# Redesigning a minibinder against CutA, one step at a time

The target is the divalent-cation tolerance protein CutA from an unclassified member of the Verrucomicrobiota.

Target sequence: MNEQFVIAFSTFPDKEIAQKIARDLVENAIVACANLVPSVESIYFWNEKVETSAEVFAIFKMTAARYPEFESRLRKLHPYDVPEIVRLNIAEGSAEYLRWIGESCGRN

Starting binder, 69 residues: SESEVVDIYDDRKNGDLMLLIRLSNGSYLVLLIEDGKMSIRFFPASEEAKARALAAEITKRLKEKAEQQ

In silico complex, binder last:
Amino acid sequence: MNEQFVIAFSTFPDKEIAQKIARDLVENAIVACANLVPSVESIYFWNEKVETSAEVFAIFKMTAARYPEFESRLRKLHPYDVPEIVRLNIAEGSAEYLRWIGESCGRN
Amino acid sequence: SESEVVDIYDDRKNGDLMLLIRLSNGSYLVLLIEDGKMSIRFFPASEEAKARALAAEITKRLKEKAEQQ
Repeated sequence: MNEQFVIAFSTFPDKEIAQKIARDLVENAIVACANLVPSVESIYFWNEKVETSAEVFAIFKMTAARYPEFESRLRKLHPYDVPEIVRLNIAEGSAEYLRWIGESCGRN
Repeated sequence: SESEVVDIYDDRKNGDLMLLIRLSNGSYLVLLIEDGKMSIRFFPASEEAKARALAAEITKRLKEKAEQQ
């Protein structure tokens, strides 16, 4: 009844790495599921130049209780030294779906 | 206040996802992931009903798509 739910966003340099990390997180019940968007264009400042690269955008769904473990594990597995990780609370959603998230993250 | 998700439909079989997000300034964003593509529609705070109607319409369509498979 007091369980809270979140989504988290991150980006990855390629689909193979994104899939491998997402599979690890789901298999260990850290996240309930992940969505991958295989083609985003990222524009950023790096080494005193504006750079452009193709990236994979990912959305992860989990309980708020799992988020610290999610963040820690993602930072260890992520190929970037400082990965982008953005979190939003899920304030409203169907009870059946939210219960499924809770059950999925409670397997372990 | 913080931005937060205020409606979600997740078709895990197809990988389709709809998020309705209320932004900190009170405006709304409808985010759709479908067939590996992401699309976004923005609504000012005065158009909450339109944002929720679009979210519901997308959810209905995605449910119908899921049932046909």

The structures and the effects described here were all computed from models and interface scores; none of them was measured in an experiment.

## 1. Ile8, Asp10 and Gly36

The starting design was the first baseline, meaning the best design so far. This step put valine in place of Ile8, glycine in place of Asp10 and isoleucine in place of Gly36. Ile8, in the binder's first strand, packed against the target's Tyr97. Asp10, further along that strand, formed a salt bridge with the target's Lys61 and a hydrogen bond to Tyr97. Gly36, in a loop, only grazed the target's Val37 and Pro38.

Were the binder to take on these three substitutions, the predicted result would be an improvement in binding, so they became the new baseline. Val8 kept Tyr97, reached the target's Leu98 and gained a backbone hydrogen bond with Ser94. Gly10 gave up the salt bridge and kept only a slight contact with Tyr97, while Ile36 packed against Pro38. The new contacts along the strand may have outweighed the lost charge pair, but the three changes were not separated.

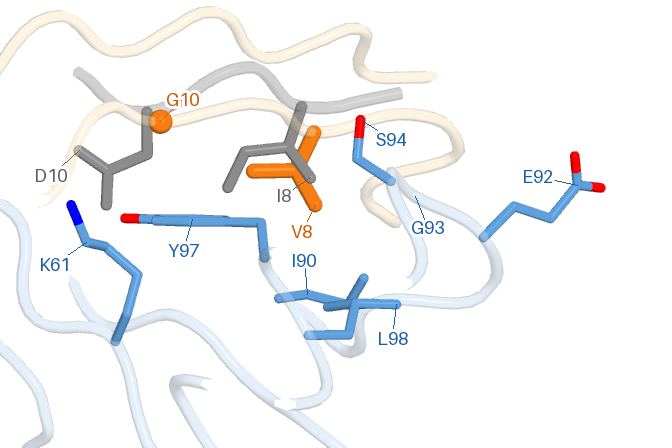
Valine in place of Ile8 and glycine in place of Asp10, with old side chains in gray, new ones in orange and target residues, including Lys61, Ser94 and Tyr97, in blue. Only one of the repeated predictions is pictured each time, with dashes for its possible hydrogen bonds; only those that persist from model to model count as bonds in the text.

## 2. Arg12 and Ile40

Here proline went in place of Arg12 and valine in place of Ile40. Arg12, in the loop after the first strand, lay against the target's Trp100. Ile40, in the fourth strand, had no lasting contact with the target.

Proline at 12 with valine at 40, on the target: probable improvement, by the model's reckoning, and both were carried forward. Pro12 packed against both Tyr97 and Trp100 of the target, while Val40 still touched nothing steadily. A compact, nonpolar proline probably suits two aromatic neighbors better than a charged arginine does, though the pair was tested together.

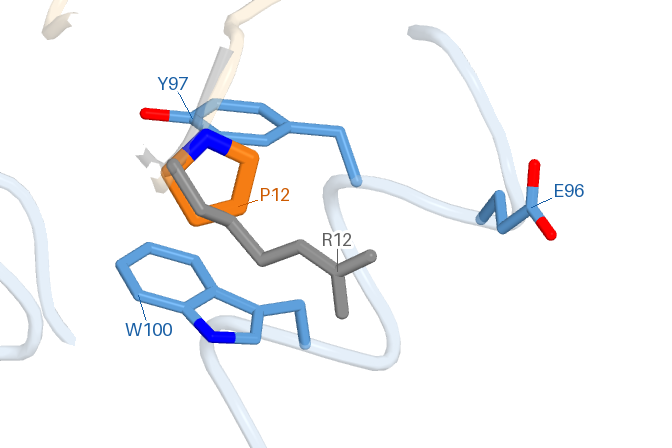
Proline in place of Arg12, near the target's Tyr97 and Trp100.

## 3. Pro12 and Leu31

This step tried tyrosine in place of Pro12 and phenylalanine in place of Leu31. Pro12 was packed on the target's Tyr97 and Trp100. Leu31, in the third strand, made only a slight contact with the target's Ile59.

The Tyr12 and Phe31 variant showed poorer predicted binding, and the baseline stayed as it was. Tyr12 held on to Trp100 but lost Tyr97. Phe31 packed properly on Ile59, and the binder's Arg52 gained a salt bridge with the target's Glu92. Those gains evidently did not compensate in the model; the lost Tyr97 contact is one likely cost, but the step cannot assign blame to either substitution.

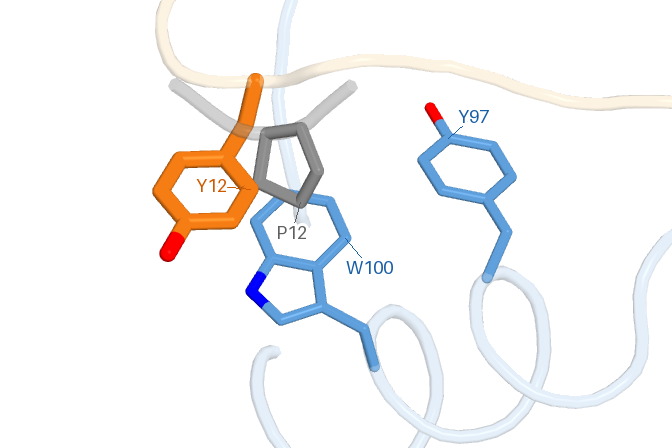
Tyrosine in place of Pro12, near the target's Tyr97 and Trp100.

## 4. Tyr9, Gly10 and Ile33

The substitutions were lysine in place of Tyr9, aspartate in place of Gly10 and leucine in place of Ile33. Tyr9 packed on the target's Ser94, and Gly10 just brushed Tyr97. Ile33, in the third strand, sat against the target's Asn35 and Ile59.

Computationally, the binder carrying all three bound far less favorably than the baseline, and none was kept. Lys9 had no steady contact. Asp10 recovered the salt bridge with Lys61 and the hydrogen bond to Tyr97, and Leu33 exchanged Ile59 for the target's Val37. Meanwhile, Val8 lost its backbone hydrogen bond with Ser94 and its packing on Leu98. The recovered charge pair was apparently not enough to offset the losses around it.

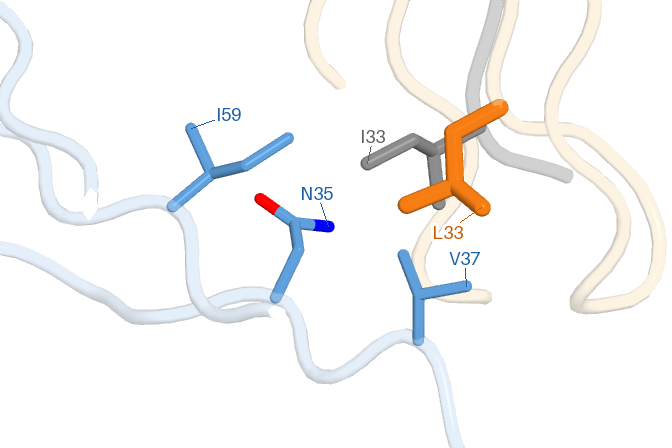
Leucine in place of Ile33, near the target's Asn35, Val37 and Ile59.

## 5. Glu34

A single substitution this time: valine in place of Glu34, in the third strand. Glu34 had no steady contact with the target.

The sequence containing Val34 was predicted to bind the target more tightly, and it became the baseline. Val34 made no steady contact either, so the interface does not explain the gain. The effect belongs to this substitution alone, but its cause remains open.

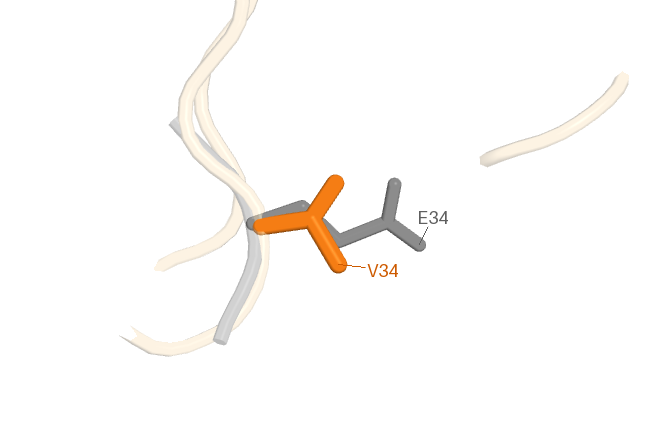
Valine in place of Glu34, with no target residue close enough to be drawn.

## 6. Asp7

Leucine was placed at position 7 in place of Asp7. This first-strand residue met the target through a backbone hydrogen bond with Glu92.

Were the binder to take on leucine here, the expected result would be a loss of binding, so Asp7 stayed. Leu7 packed on Glu92 but no longer shared the backbone hydrogen bond. Val6 and Val8 formed backbone bonds with Glu92 instead, and Leu17 lost its contact with the target's Asn35. The altered hydrogen bonding along the strand probably cost more than the leucine's packing returned.

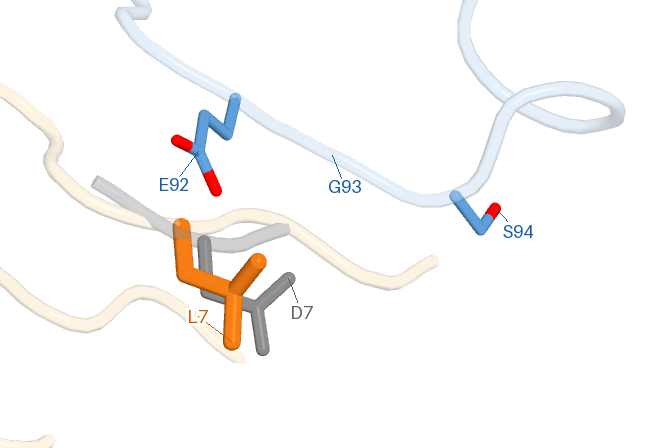
Leucine in place of Asp7, near the target's Glu92, Gly93 and Ser94.

## 7. Ser3, Ile33 and Ile36

This step combined glycine in place of Ser3, valine in place of Ile33 and aspartate in place of Ile36. Ser3, near the start of the first strand, lightly touched the target's Leu88. Ile33 packed on the target's Asn35, Val37 and Ile59, and Ile36 on its Pro38.

Glycine at 3, valine at 33 and aspartate at 36, on the target: probable improvement, according to the model. All three entered the baseline. Gly3 made slight contacts with Leu88 and Asn89. Val33 kept only Val37, and Asp36 merely skimmed the target's Leu36, Val37 and Pro38. Elsewhere, the binder's Ile21 gained packing on the target's Phe9. The substituted positions lost more contact than they gained, so the contacts do not readily account for the improvement.

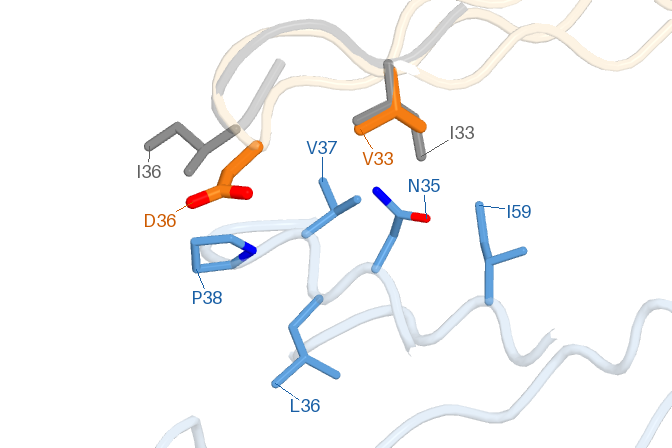
Valine in place of Ile33 and aspartate in place of Ile36, near the target's Asn35, Val37, Pro38 and Ile59.

## 8. Val5

Alanine replaced Val5 in the first strand. Val5 packed on the target's Ile7, Leu88 and Ile90, and its backbone hydrogen-bonded with Asn89 and Ala91.

The Ala5 variant showed poorer predicted binding, and Val5 was retained. Both backbone bonds survived, but the side chain now packed only on Ile90. Leu17 also lost the target's Lys61, and Ile21 lost Phe9. Since this was the only substitution, the likely reason is simple: alanine is too small to fill the nonpolar space that valine occupied.

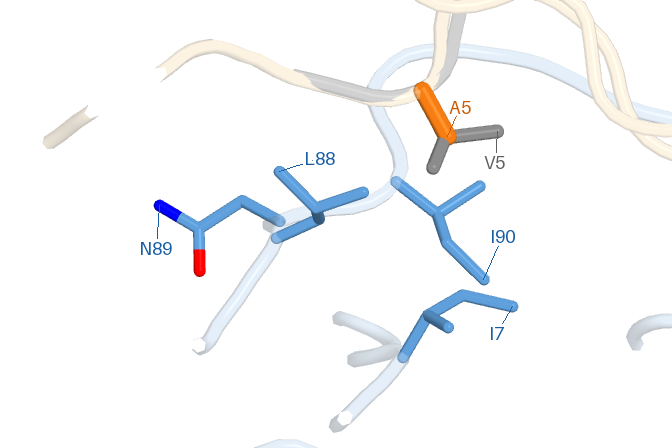
Alanine in place of Val5, near the target's Ile7, Leu88, Asn89 and Ile90.

## 9. Val6, Ile21 and Asp36

The substitutions were arginine in place of Val6, arginine in place of Ile21 and asparagine in place of Asp36. Val6 made a slight contact with the target's Glu92. Ile21, in the second strand, packed on the target's Phe9 and Leu88. Asp36 lightly touched Leu36, Val37 and Pro38.

Computationally, the binder carrying this trio bound far less favorably than the baseline, which did not change. Arg6 formed a salt bridge with Glu92, and Asn36 behaved much like Asp36. Arg21 kept Leu88 but lost Phe9. A charged side chain is a poor match for that nonpolar pair, which is a plausible reason for the loss, although the changes were not isolated.

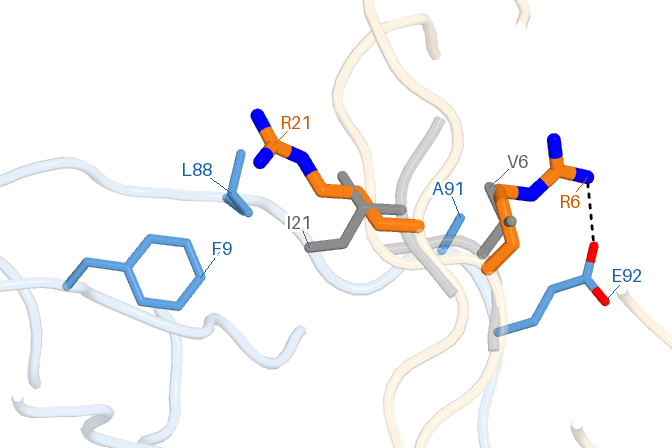
Arginine in place of Val6 and of Ile21, near the target's Phe9, Leu88, Ala91 and Glu92.

## 10. Lys37

Phenylalanine was tried in place of the binder's Lys37, in the fourth strand. Lys37 had only a slight contact with the target's Val37.

The sequence containing Phe37 was predicted to bind the target with essentially unchanged tightness, and the substitution was not carried forward. Phe37 had no steady contact. With so little interaction before or after, a near-neutral result is unsurprising.

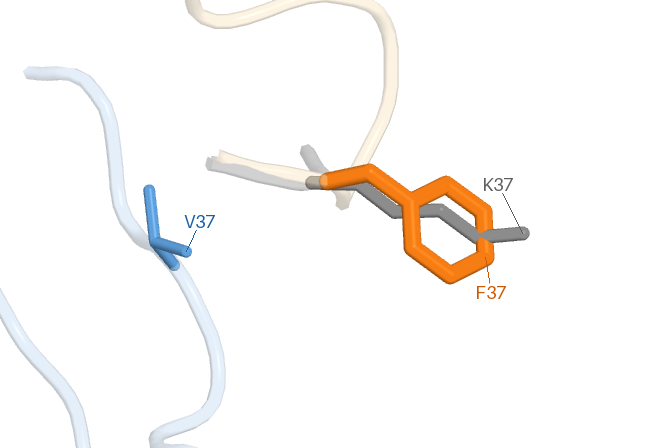
Phenylalanine in place of the binder's Lys37, near the target's Val37.

## 11. Pro12, Leu19 and Leu31

This step placed valine in place of Pro12, phenylalanine in place of Leu19 and serine in place of Leu31. Pro12 packed on the target's Tyr97 and Trp100. Leu19, in the second strand, packed on Ile7 and Phe9, while Leu31 lightly touched Phe9 and Ile59.

Were the binder to take on all three, the modelled result would be a loss of binding; the baseline stood. Val12 kept Trp100 but not Tyr97. Phe19 added Ile59 to its contacts, and Ser31 had none that lasted. Ile21 also lost Phe9, and Val33 lost the target's Val37. The larger side chain at 19 did gain contact, but its neighbors lost theirs, which may explain the result.

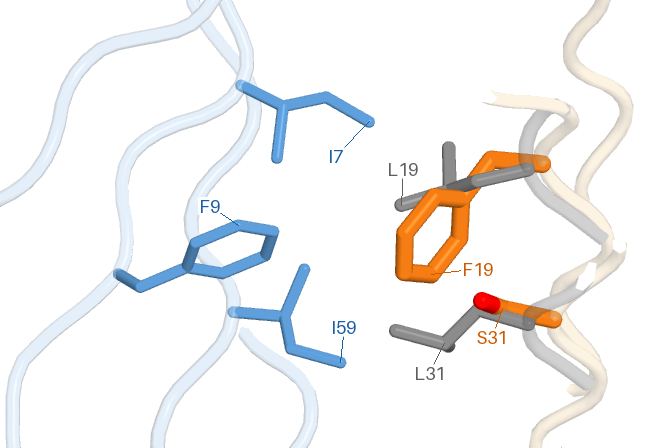
Phenylalanine in place of Leu19 and serine in place of Leu31, near the target's Ile7, Phe9 and Ile59.

## 12. Glu4, Gly10 and Ile21

Aspartate went in place of Glu4, asparagine in place of Gly10 and tyrosine in place of Ile21. Glu4 made slight contacts with the target's Leu88, Asn89 and Ala91. Gly10 brushed Tyr97, and Ile21 packed on Phe9 and Leu88.

Aspartate at 4, asparagine at 10 and tyrosine at 21, on the target: probable severe impairment, as modelled. Nothing was carried forward. The model could not settle on a trustworthy placement of this binder, so there are no reliable new contacts to interpret, and no single substitution can be blamed.

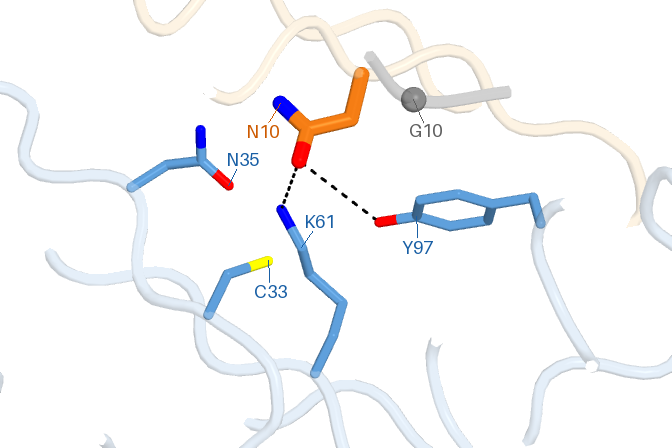
Asparagine in place of Gly10, near the target's Cys33, Asn35, Lys61 and Tyr97.

## 13. Glu4, Pro12 and Leu19

The next combination was aspartate in place of Glu4, valine in place of Pro12 and methionine in place of Leu19. Glu4 made only slight contacts, Pro12 packed on the target's Tyr97 and Trp100, and Leu19 packed on its Ile7 and Phe9.

The variant with all three showed much poorer predicted binding, and the baseline held. Asp4 touched only Asn89, and lightly. Val12 again kept Trp100 without Tyr97. Met19 retained Ile7 and Phe9 and added Ile59, yet Ile21 lost Phe9 and Val8 lost Gly93. The lost packing is a plausible contributor, but the large drop cannot be divided among the substitutions.

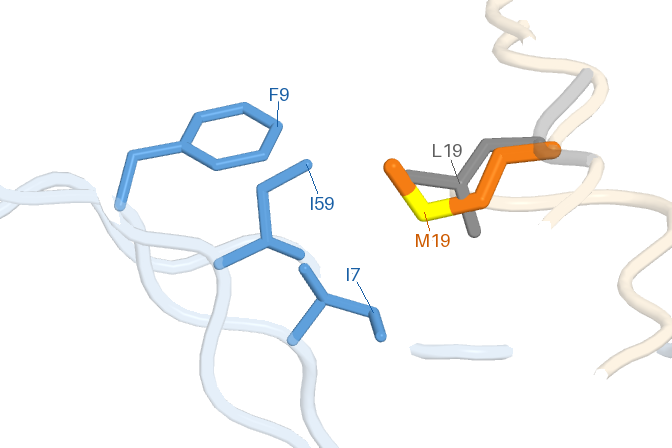
Methionine in place of Leu19, near the target's Ile7, Phe9 and Ile59.

## 14. Val8, Val33 and Lys37

This step used alanine in place of Val8, isoleucine in place of Val33 and arginine in place of Lys37. Val8 packed on the target's Gly93 and Tyr97 and shared a backbone hydrogen bond with Ser94. Val33 packed on the target's Val37, which the binder's Lys37 barely reached.

Computationally, the binder carrying these substitutions bound far less favorably than the baseline, and they were dropped. Ala8 kept the backbone bond but lost the side-chain packing. Ile33 moved onto Asn35 and Ile59, and Arg37 had no steady contact. Pro12 also lost Tyr97. The smaller side chain at 8 probably left Tyr97 poorly covered, though the test was not a clean one.

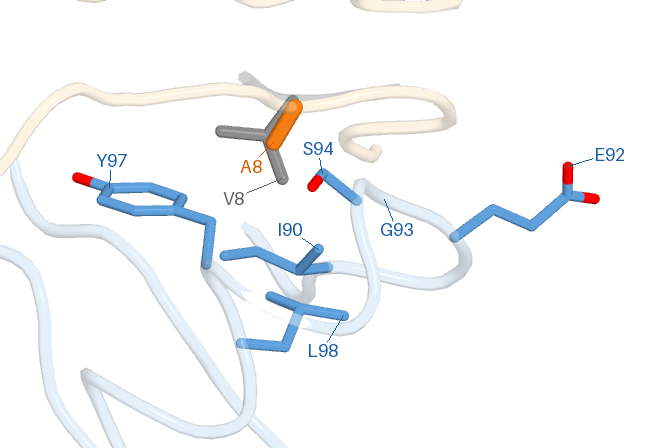
Alanine in place of Val8, near the target's Gly93, Ser94, Tyr97 and Leu98.

## 15. Leu17, Val33 and Met38

Asparagine went in place of Leu17, alanine in place of Val33 and leucine in place of Met38. Leu17, in the second strand, packed on the target's Ile59, Lys61 and Tyr97. Val33 packed on Val37, and Met38, in the fourth strand, on Val37 and Phe57.

The sequence containing all three was predicted to bind the target far more loosely, so the baseline was unchanged. Asn17 formed hydrogen bonds to Asn35 and Lys61 but lost its packing on Ile59 and Tyr97. Ala33 barely touched Val37, whereas Leu38 kept both of Met38's contacts. Swapping nonpolar bulk for a polar side chain at 17 is a likely cost, alongside the smaller residue at 33.

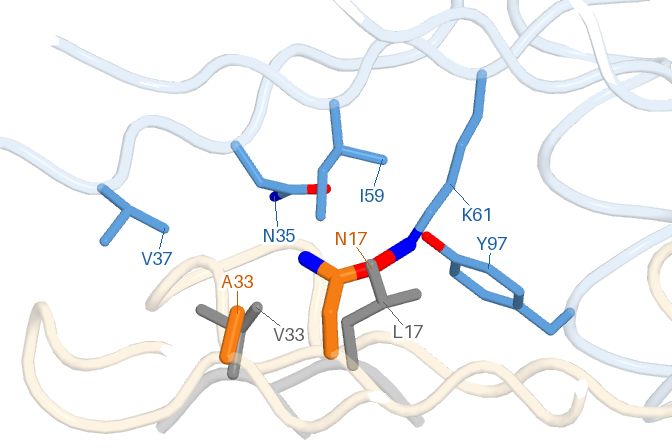
Asparagine in place of Leu17 and alanine in place of Val33, near the target's Asn35, Val37, Ile59, Lys61 and Tyr97.

## 16. Leu19 and Leu31

Here alanine replaced Leu19 and arginine replaced Leu31. Leu19 packed on the target's Ile7 and Phe9; Leu31 had slight contacts with Phe9 and Ile59.

Were the binder to take on both, the predicted result would be a large loss of binding, and neither was kept. Ala19 barely touched Ile7. Arg31 packed on Phe9 and Phe57, but Ile21 lost Phe9 and Pro12 lost Tyr97. Alanine's small size probably left the nonpolar patch underfilled, with arginine's share of the loss unknown.

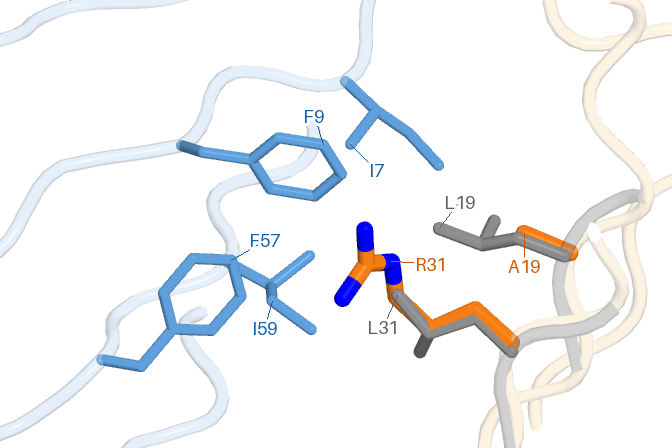
Alanine in place of Leu19 and arginine in place of Leu31, near the target's Ile7, Phe9, Phe57 and Ile59.

## 17. Pro12, Ile21 and Met38

Serine went in place of Pro12, phenylalanine in place of Ile21 and glycine in place of Met38. Pro12 packed on Tyr97 and Trp100 of the target, Ile21 on Phe9 and Leu88, and Met38 on Val37 and Phe57.

Serine at 12, phenylalanine at 21 and glycine at 38, on the target: probable impairment, and a large one in the model. The baseline remained. Ser12 kept only Trp100. Phe21 held its contacts and added Ile7, but Leu19 lost Phe9. Gly38 retained just a slight contact with Pro38. Having no side chain, glycine could not replace methionine's packing, which probably contributed.

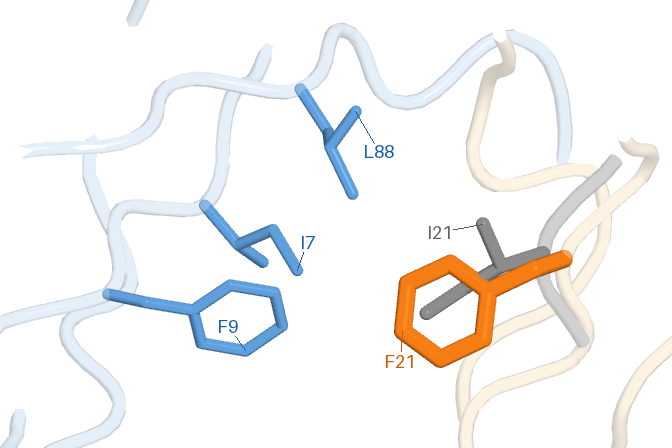
Phenylalanine in place of Ile21, near the target's Ile7, Phe9 and Leu88.

## 18. Asp7, Gly15 and Ile21

This step put lysine in place of Asp7, threonine in place of Gly15 and methionine in place of Ile21. Asp7 shared a backbone hydrogen bond with the target's Glu92, Gly15 made one to Asn35 through its own backbone, and Ile21 packed on Phe9 and Leu88.

The variant carrying all three showed much poorer predicted binding, and the baseline was kept. Lys7 only grazed Glu92, despite their opposite charges. Thr15 preserved the backbone bond to Asn35, and Met21 kept Phe9 but lost Leu88. Leu17 also lost Tyr97. Reduced nonpolar packing is a reasonable partial explanation, but the substitutions were not separated.

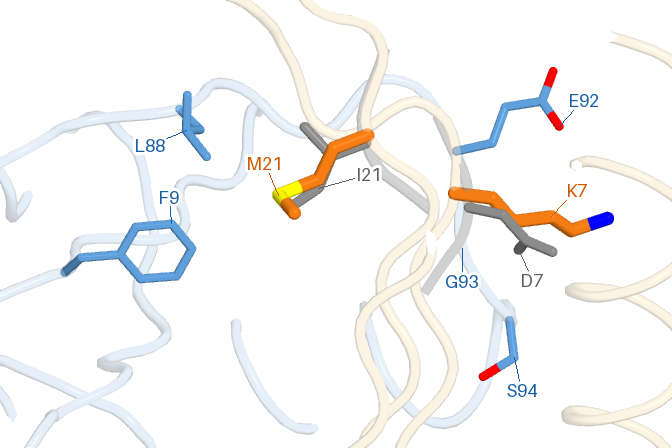
Lysine in place of Asp7 and methionine in place of Ile21, near the target's Phe9, Leu88, Glu92, Gly93 and Ser94.

## The best design

The overall best was the baseline set in step 7, predicted to be far better than the starting design. It carries Gly3, Val8, Gly10, Pro12, Val33, Val34, Asp36 and Val40.

Best binder sequence: SEGEVVDVYGDPKNGDLMLLIRLSNGSYLVLLVVDDKMSVRFFPASEEAKARALAAEITKRLKEKAEQQ

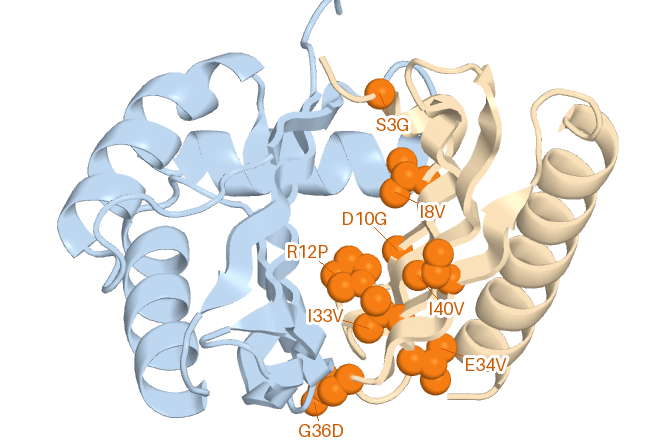
The whole final complex, with the target in pale blue, the binder in pale orange and the side chains that differ from the start as orange spheres.

## What this target wants from a binder

The predictions favor a first strand that pairs with the target's backbone from Asn89 to Ser94 and carries modest nonpolar side chains. Valine at 5 has the clearest support, since alanine alone weakened the prediction. Valine at 8 also looks suitable. Asp7 is best left alone: leucine by itself was worse, and lysine appeared in a much worse combination.

The second strand should present nonpolar side chains: leucine at 17 and 19 and isoleucine at 21, facing a patch that includes the target's Ile7, Phe9, Leu88 and Ile59. Shrinking them, adding charge or polarity, or enlarging them all appeared in losing combinations, even when the new side chain gained a contact. Valine at 33 and methionine at 38 extend that nonpolar surface toward the target's Val37 and Phe57, though leucine at 38 kept the same contacts and was never tested alone.

In the loop, proline at 12 is favored for covering both Tyr97 and Trp100. Tyrosine, valine and serine each kept only Trp100, always in losing company.

The main thing to avoid is trading nonpolar packing for a new charge pair. Salt bridges with Glu92 or Lys61 appeared in several losing designs and rescued none. Finally, positions with little contact are not all alike: valine at 34 helped for reasons the contacts do not show, while phenylalanine at 37 made almost no difference.